User: The target is Legumin type B-like, from Pentapetalae.

Target sequence: METDLSPKLAKKVYGGDGGAYYAWCPEELPMLRQGNIGAAKLALEKNGFALPRYSDSAKVAYVLQGSGVAGVVLPEKEEKVVAIKKGDAIALPFGVVTWWYNKEDTELVVLFLGDTKTGHKAGSFTDFYLTGSNGIWRCARY

Starting nanobody, numbered sequentially like the target: DVQLVESGGGLVQPGGSLRLSCAASESTFSKYTMAWYRQGPGEQRELVAVIISDGSAGYADSVKGRFTISRDNAKNMVYLLMSNLRPEDTAVYYCNRLFRGPWGQGTQVTVSS

Folding the sequences together gives this model.
């Protein structure tokens, strides 16, 4: 059995006016499935707003580029709004709800890496949206 | 917990305007991202607009350019100014925090000639 080790680009999962969400899939990167590793990234243009979601997997979010604001809601807790910038990491335990917002000109890029052992599909995150649908909006200027 | 009371709905002709209000009971209201949702007859509730604690706002494509969300943190109020209303905007409108919480009764908006 020959395992494909070739590097792959992330594929767009969804997008909107404000940006897009990408994932590396285990079908193209079988080692993600074998290792129970999820990998995804969010890219937000200026005024891009990623709608609230939670995941079947615990993750670390790492800011690859830009700066912005994240909303973080732990189970049974109030929303916490935090500033984020390139180089920051945020731990996202199982069940946390997040939303992401870029008010700046520089594109905000956030990498998500996580453990998919408790998830629905090995090597892939399953996300759930509080609004009933996924989306990345573009907010009006303040 | 936050209690939310929506008001300002009514019957309006196509092309008309309405301003919806949402009164929140909690003094820490200004920390929350707030939203308006709507639910038409036989439909699921859908997100219409959001407003972040800093006042930045976002909209669903179906209402962009016609609706404006705003907030007054001193009064614990959120507003939705609806302009150029269409029959498809007919729905019960609810305000809430962006993530789950108790729903109010909503306010009915009917756009009809």
């Amino acid at each position: 059995m020959e395992t494909d080790l070739s590097p792959k680009l992330a594929k767009k999962v969804y997008g909107g006016d404000g940006g897009a969400y990408y994932a590396w899939c285990p079908e193209e990167l079988p080692m993600l499935r074998q290792g129970n590793i999820g990998a995804a990234k969010l890219a937000l243009e200026k005024n891009g707003f990623a709608l609230p979601r939670y995941s079947d997997s615990a993750k670390v979010a790492y800011v690859l580029q830009g700066s912005g604001v994240a909303g973080v809601v732990l189970p049974e807790k109030e929303e916490k709004v935090v500033a984020i910038k390139k180089g920051d990491a945020i731990a996202l335990p199982f069940g946390v709800v997040t939303w992401w917002y870029n008010k700046e000109d520089t594109e905000l890029v956030v990498l998500f890496l996580g453990d998919t052992k408790t998830g629905h599909k090995a090597g892939s995150f399953t996300d759930f949206y509080l609004t009933g649908s996924n989306g990345i909006w573009r907010c009006a200027r303040y | 917990d936050v209690q939310l009371v929506e008001s300002g709905g009514g019957l309006v002709q196509p092309g008309g305007s309405l301003r919806l209000s949402c009164a929140a009971s909690e003094s820490t209201f200004s920390k929350y991202t707030m939203a308006w949702y709507r639910q038409g007859p036989g439909e699921q509730r859908e997100l219409v607009a959001v407003i972040i604690s800093d006042g930045s706002a976002g909209y669903a494509d179906s209402v962009k350019g016609r609706f404006t969300i705003s907030r007054d943190n001193a009064k614990n109020m959120v507003y939705l100014l609806m302009s150029n209303l269409r029959p498809e905007d007919t729905a019960v409108y609810y305000c809430n925090r962006l993530f789950r919480g108790p729903w109010g009764q909503g306010t009915q908006v009917t756009v009809s000639s």

All structures and binding outcomes here are computed predictions, not assay measurements.

The first step is R97K in CDR3, where binder Arg97 forms a salt bridge with target Glu78. Is it predicted to be affinity-enhancing, affinity-reducing or affinity-neutral?

Advisor: Affinity-neutral by prediction, so the starting design remains the parent for the next step. Lys97 finds no stable partner, and binder Tyr32 also loses its hold on target Glu78. Those contacts apparently contribute little here.

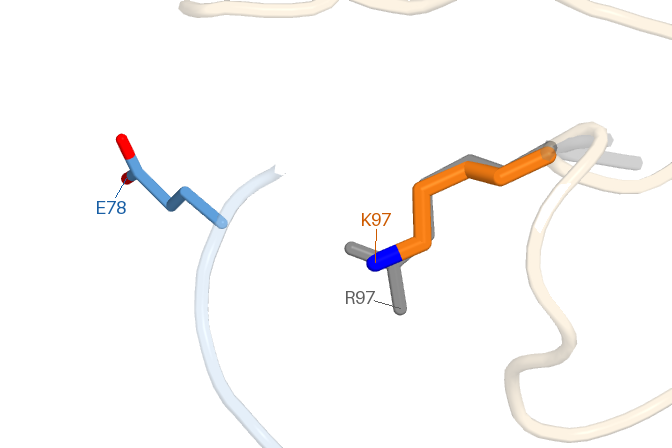
R97K beside target Glu78, with the old side chain gray, the new one orange and the target blue. These views use one predicted model apiece and draw its polar contacts as dashes; only those that persist from model to model count as bonds in the text.

User: In CDR2, binder Ser56 hydrogen-bonds to and rests against target Tyr101. With S56N, would the modelled binder hold on more firmly?

Advisor: Yes, a firmer hold is predicted, and this becomes the parent. Asn56 keeps the hydrogen bond, adds others to target Asn47 and the Arg141 backbone, and meets Cys139 and Ala140. Its longer amide, both donor and acceptor, probably links groups that serine cannot span.

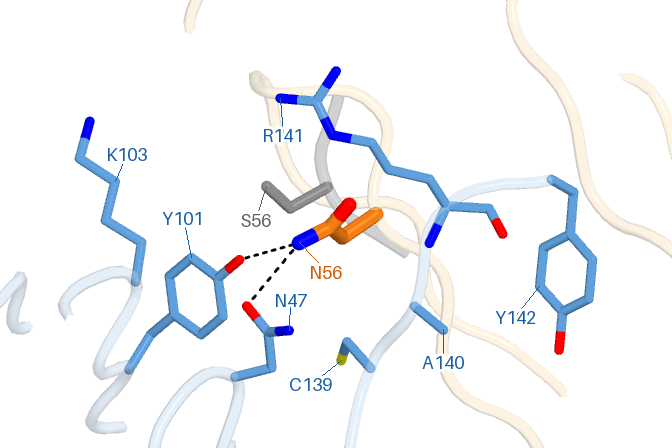
S56N among target Asn47, Tyr101, Cys139, Ala140 and Arg141.

User: Binder Ala57 shares a backbone hydrogen bond with target Ala140, while binder Tyr59 grazes target Trp137. Determine whether predicted binding rises after A57Y/Y59F.

Advisor: No, predicted binding falls, and the parent stays. Tyr57 keeps the backbone bond and lies against target Ala140 and Tyr142, while Phe59 still grazes Trp137. Nearby hydrogen bonds rearrange, with binder Asp54 losing target Tyr101. That may outweigh the added packing, though neither substitution can be blamed alone.

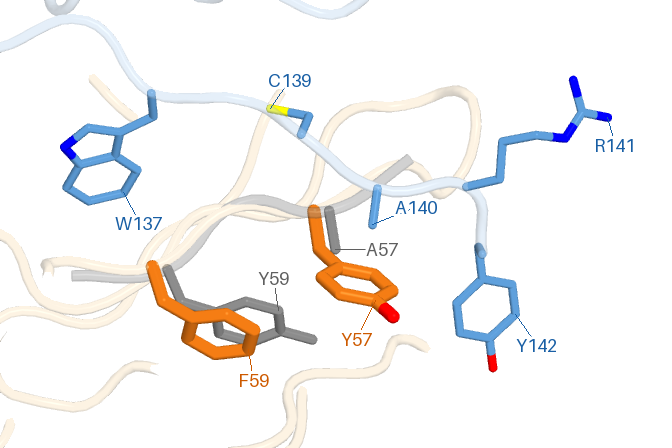
A57Y/Y59F near target Trp137, Ala140 and Tyr142.

User: A57M replaces that same alanine opposite target Ala140. Is the variant expected to bind worse than the parent?

Advisor: No, it is expected to bind about the same, and is not kept. Met57 preserves the backbone bond and leans on target Arg141, seemingly adding little.

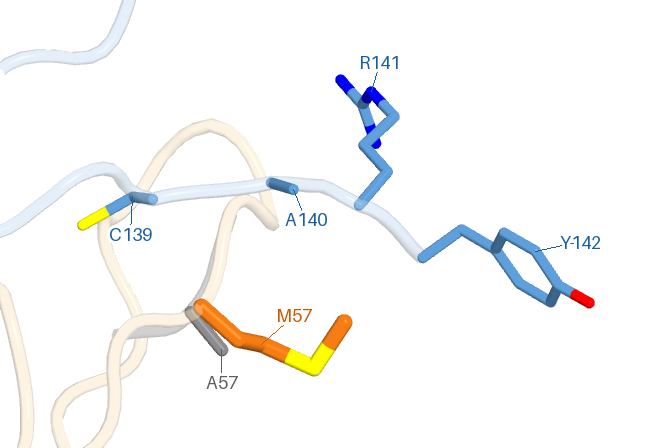
A57M beside target Ala140 and Arg141.

User: Binder Tyr59 skims target Trp137, and binder Leu98 sits against target Phe49, Pro52 and Trp99. Judge Y59K/L98F: does computed binding drop?

Advisor: No, computed binding holds steady, leaving the parent unchanged. Both new residues keep their predecessors' partners, suggesting that the hydrophobic patch accepts a ring as well as leucine.

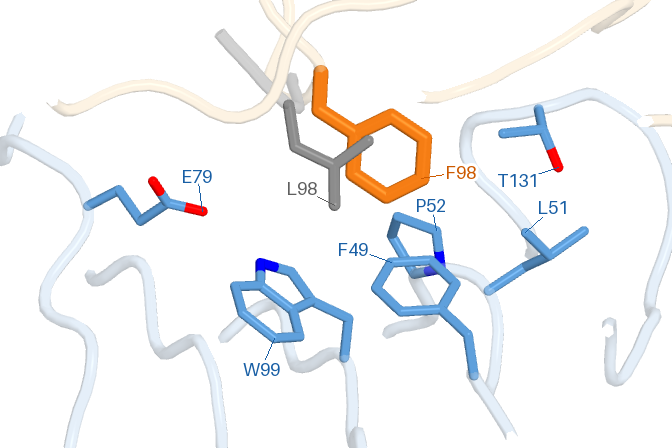
L98F against target Phe49, Pro52 and Trp99.

User: L98A shortens the binder leucine on that patch. How would you categorise its predicted effect?

Advisor: As affinity-neutral in the prediction, so the parent stands. Ala98 touches target Glu79 instead, while binder Phe99 picks up target Phe49 and Trp99. The neighbouring ring may compensate for the missing leucine.

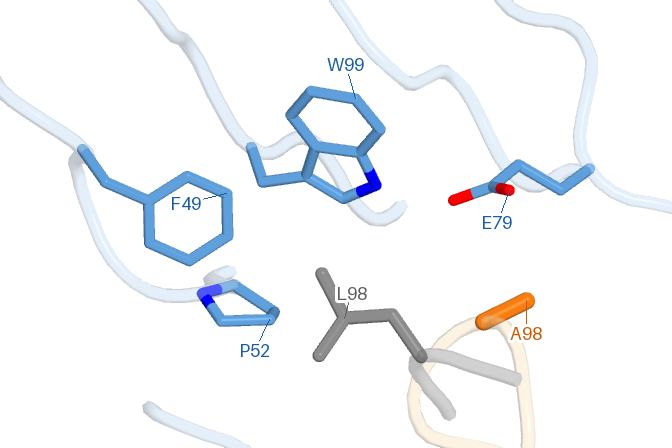
L98A with target Phe49, Pro52, Glu79 and Trp99.

User: Binder Ile52 contacts target Phe49, Tyr101 and Cys139, and binder Tyr59 brushes target Trp137. Would I52D/Y59D give a firmer predicted hold?

Advisor: No, the predicted hold is far weaker, and the pair is dropped. No reliable pose emerges, so new contacts cannot be read. Burying a charge against the aromatics facing position 52 is plausibly costly, but Asp59 could also contribute.

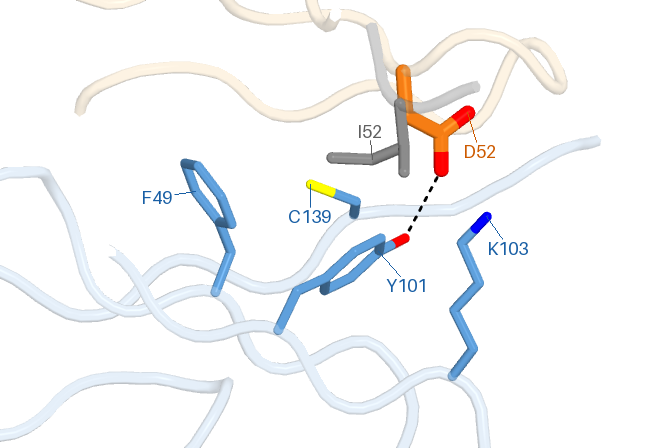
I52D with target Phe49, Tyr101 and Cys139.

User: I52W/L98I changes that same isoleucine and the binder leucine on target Phe49, Pro52 and Trp99. Does modelled binding rise?

Advisor: Yes, modelled binding rises, and both substitutions enter the parent. Trp52 retains isoleucine's partners and also reaches target Trp99, while Ile98 keeps leucine's. Binder Leu47 gains a backbone hydrogen bond with target Thr131, although binder Lys64 loses its salt bridge to target Asp17. The broad indole may cover the aromatic patch more fully, but its effect is not isolated.

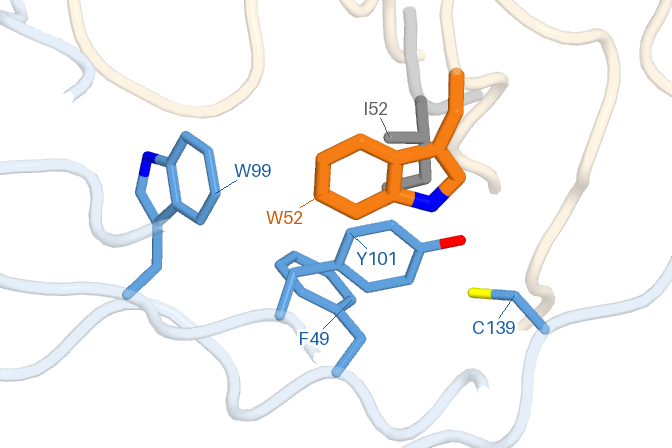
I52W against target Phe49, Trp99, Tyr101 and Cys139.

User: Binder Gly55 lightly touches target Ala140 and Arg141, and binder Tyr59 now rests on target Tyr142. Is G55P/Y59N predicted to bind worse than the parent?

Advisor: Yes, it is predicted to bind far worse and is discarded. The complex has no dependable pose. Proline may forbid a turn that glycine allows, and asparagine removes an aromatic ring; either could matter.

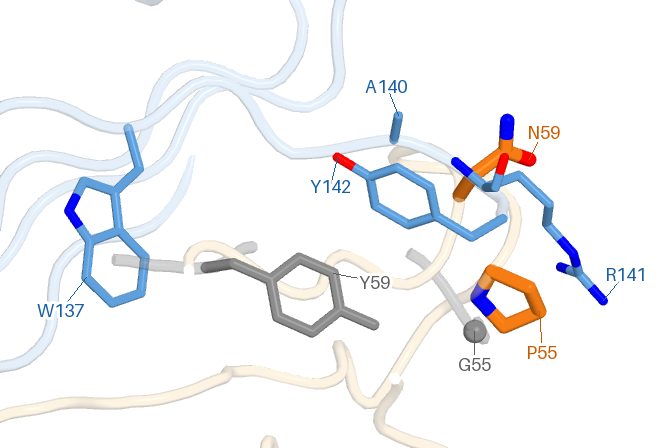
G55P/Y59N laid onto the parent's pose, near target Ala140, Arg141 and Tyr142.

User: Binder Gly101 has no consistent target contact. Judge G101W: does expected binding drop?

Advisor: No, expected binding climbs, making this the parent. Trp101 only brushes target Val73 and Glu76, and binder Arg97 gains contact with target Glu79. Such light contacts do not readily explain the gain.

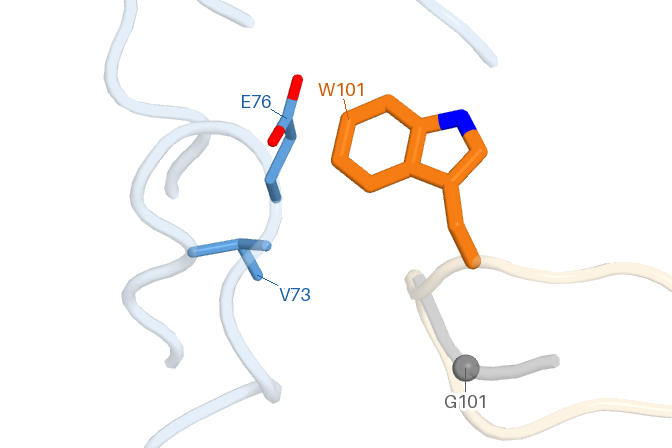
G101W near target Val73 and Glu76, with the old binder laid onto the new pose.

User: Binder Thr33 has no stable partner, while binder Ala57 bonds to the backbone of target Ala140 and touches Tyr142. Categorise the predicted effect of T33S/A57M.

Advisor: Predicted to be affinity-enhancing, so both are carried forward. Ser33 makes no lasting contact, and Met57 adds packing against target Arg141. Binder Ile98 gains a backbone hydrogen bond to target Glu79 but leaves Pro52, and binder Trp101 reaches target Val97. Since A57M alone makes little difference in an earlier parent, the gain may depend on Ser33 or the intervening substitutions.

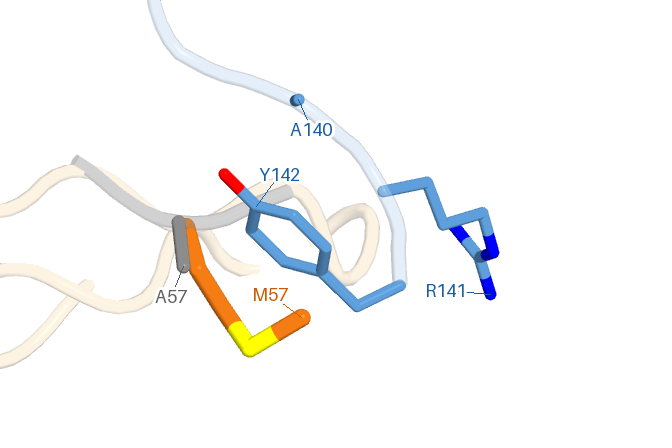
A57M alongside target Ala140, Arg141 and Tyr142.

User: Binder Tyr59 lies against target Tyr142. With Y59P, would the binder be expected to grip more firmly?

Advisor: No, the expected grip is far weaker, so tyrosine stays. Pro59 still touches Tyr142, but binder Met57 loses target Arg141 and binder Ile98 loses its bond to target Glu79. Proline restricts the backbone and lacks an amide hydrogen, so it may distort this strand.

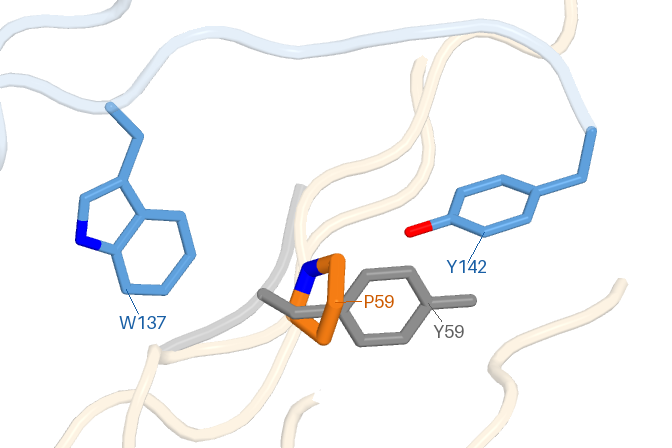
Y59P near target Trp137 and Tyr142.

User: Binder Asn56 hydrogen-bonds to target Asn47 and Tyr101, and binder Trp101 now covers target Val73 and Val97. Determine whether computed binding rises after N56H/W101T.

Advisor: No, computed binding falls, and neither is kept. His56 touches target Asn47, Cys139, Ala140 and Arg141 without those hydrogen bonds, while Thr101 merely skims target Glu76 and Lys77. The cost could lie in lost polar bonds, lost hydrophobic cover or both.

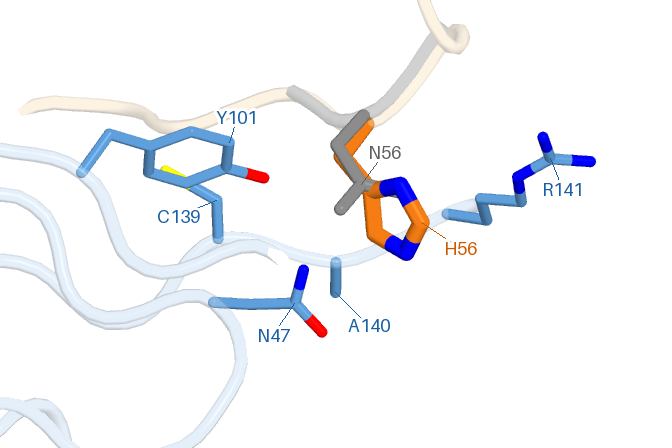
N56H among target Asn47, Tyr101, Cys139, Ala140 and Arg141.

User: Binder Ile98 meets target Phe49 and Trp99, and binder Phe99 meets target Pro52, Val97 and Leu130. Both backbones bond to target Glu79. Does I98V/F99N make a worse binder in the predictions?

Advisor: Yes, predicted binding is far worse, and the parent is retained. Val98 keeps its aromatic partners but loses the Glu79 bond. Asn99 keeps that bond and Pro52 but loses Val97 and Leu130. Given the earlier tolerance of alanine at 98, losing the ring at 99 is the likelier cause, though this is not isolated.

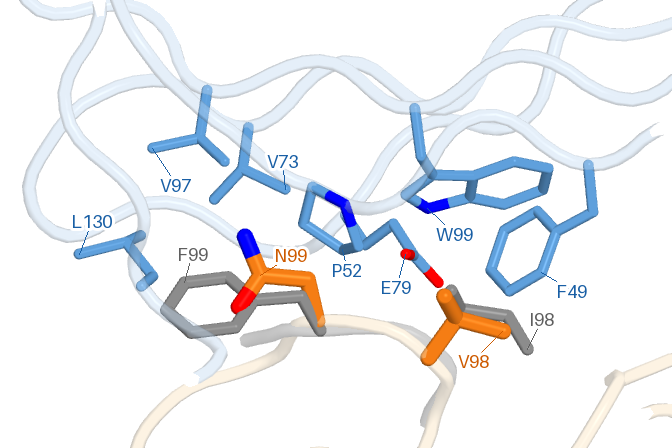
I98V/F99N with target Phe49, Pro52, Glu79, Val97, Trp99 and Leu130.

User: Binder Arg100 forms a salt bridge with target Glu78. Judge R100G: does modelled binding drop?

Advisor: Yes, modelled binding drops, so arginine stays. Gly100 hardly reaches target Lys77, Glu78 and Glu79, and the binder framework loses backbone bonds to target Thr131 and Gly132. Glycine probably sacrifices useful charge pairing and loosens CDR3.

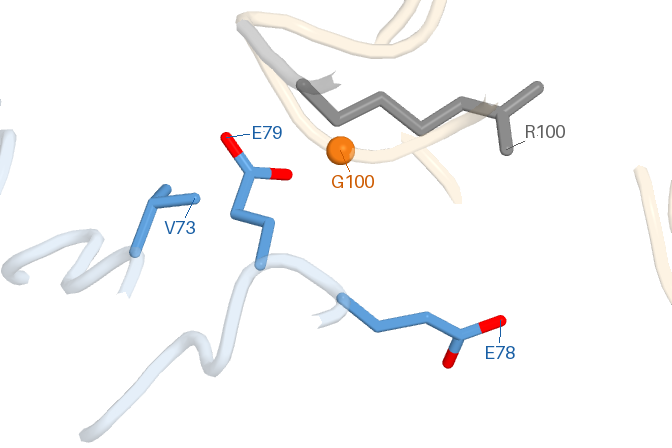
R100G beside target Glu78 and Glu79.

User: Binder Gly58 makes only glancing contact with target Trp137 and Cys139. Which predicted category fits G58L?

Advisor: Strongly affinity-reducing by prediction, so the parent stands. Leu58 presses against target Phe49, Trp137 and Cys139, but binder Gln44 loses its bond to target Tyr129, and binder Leu47 loses target Thr131. The added bulk may wedge the framework away.

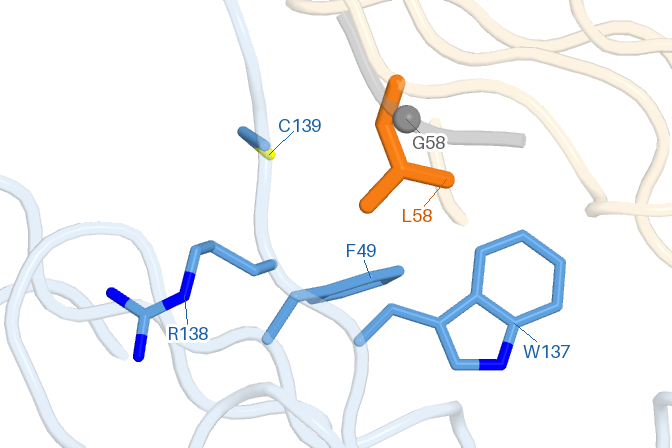
G58L against target Phe49, Trp137 and Cys139.

User: Binder Met57 bonds to target Ala140 and lies along Arg141 and Tyr142; binder Phe99 sits among target Pro52, Val97 and Leu130. Would M57P/F99N hold more firmly in the model?

Advisor: No, the modelled hold is far weaker, and neither is adopted. Both residues keep their backbone bonds, but Pro57 loses target Tyr142, and Asn99 trades target Leu130 for Val73. A polar amide probably suits this nonpolar patch poorly, although proline may share the responsibility.

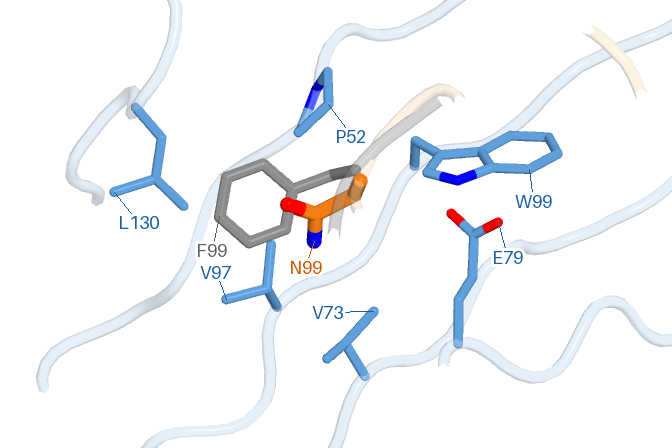
F99N among target Pro52, Val73, Val97 and Leu130.

User: Which design comes out best overall?

Advisor: The one carrying T33S/I52W/S56N/A57M/L98I/G101W. It is predicted to bind far better than the start, with a confidently modelled interface.

Its sequence: DVQLVESGGGLVQPGGSLRLSCAASESTFSKYSMAWYRQGPGEQRELVAVIWSDGNMGYADSVKGRFTISRDNAKNMVYLLMSNLRPEDTAVYYCNRIFRWPWGQGTQVTVSS

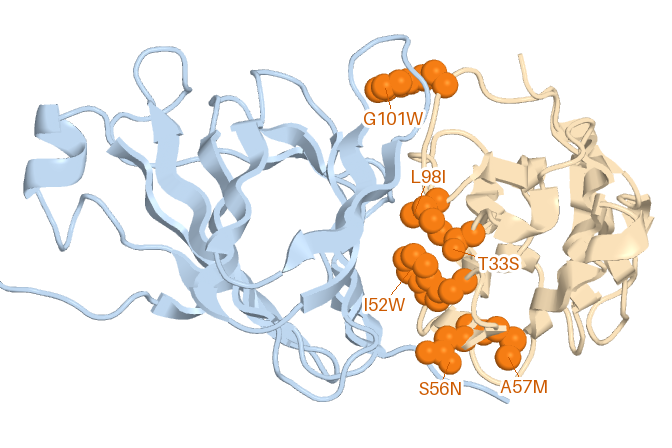
The whole final complex, with the target pale blue, the binder pale orange and side chains that differ from the start as orange spheres.

User: What does this target want from a binder?

Advisor: The predictions favor hydrophobic cover of target Phe49 and Trp99 by binder Trp52 and Ile98, with position 98 tolerating several sizes. Beside them, they favor aromatic binder residues at 99 and 101, over target Pro52, Val73, Val97 and Leu130.

Around that core, they favor binder Asn56 bonding to target Asn47 and Tyr101, and binder Arg100 pairing with target Glu78. Binder Met57, in company with Ser33, suits the target's Ala140 to Tyr142 stretch. Glycine at binder position 58 appears to let framework Gln44, Arg45 and Leu47 lie against the target's Tyr129 to Gly132 segment.

They disfavor bulk at binder position 58, proline at 59 and glycine at 100. On the evidence of paired substitutions only, they also disfavor aspartate at 52, asparagine at 99 and proline at 55 or 57.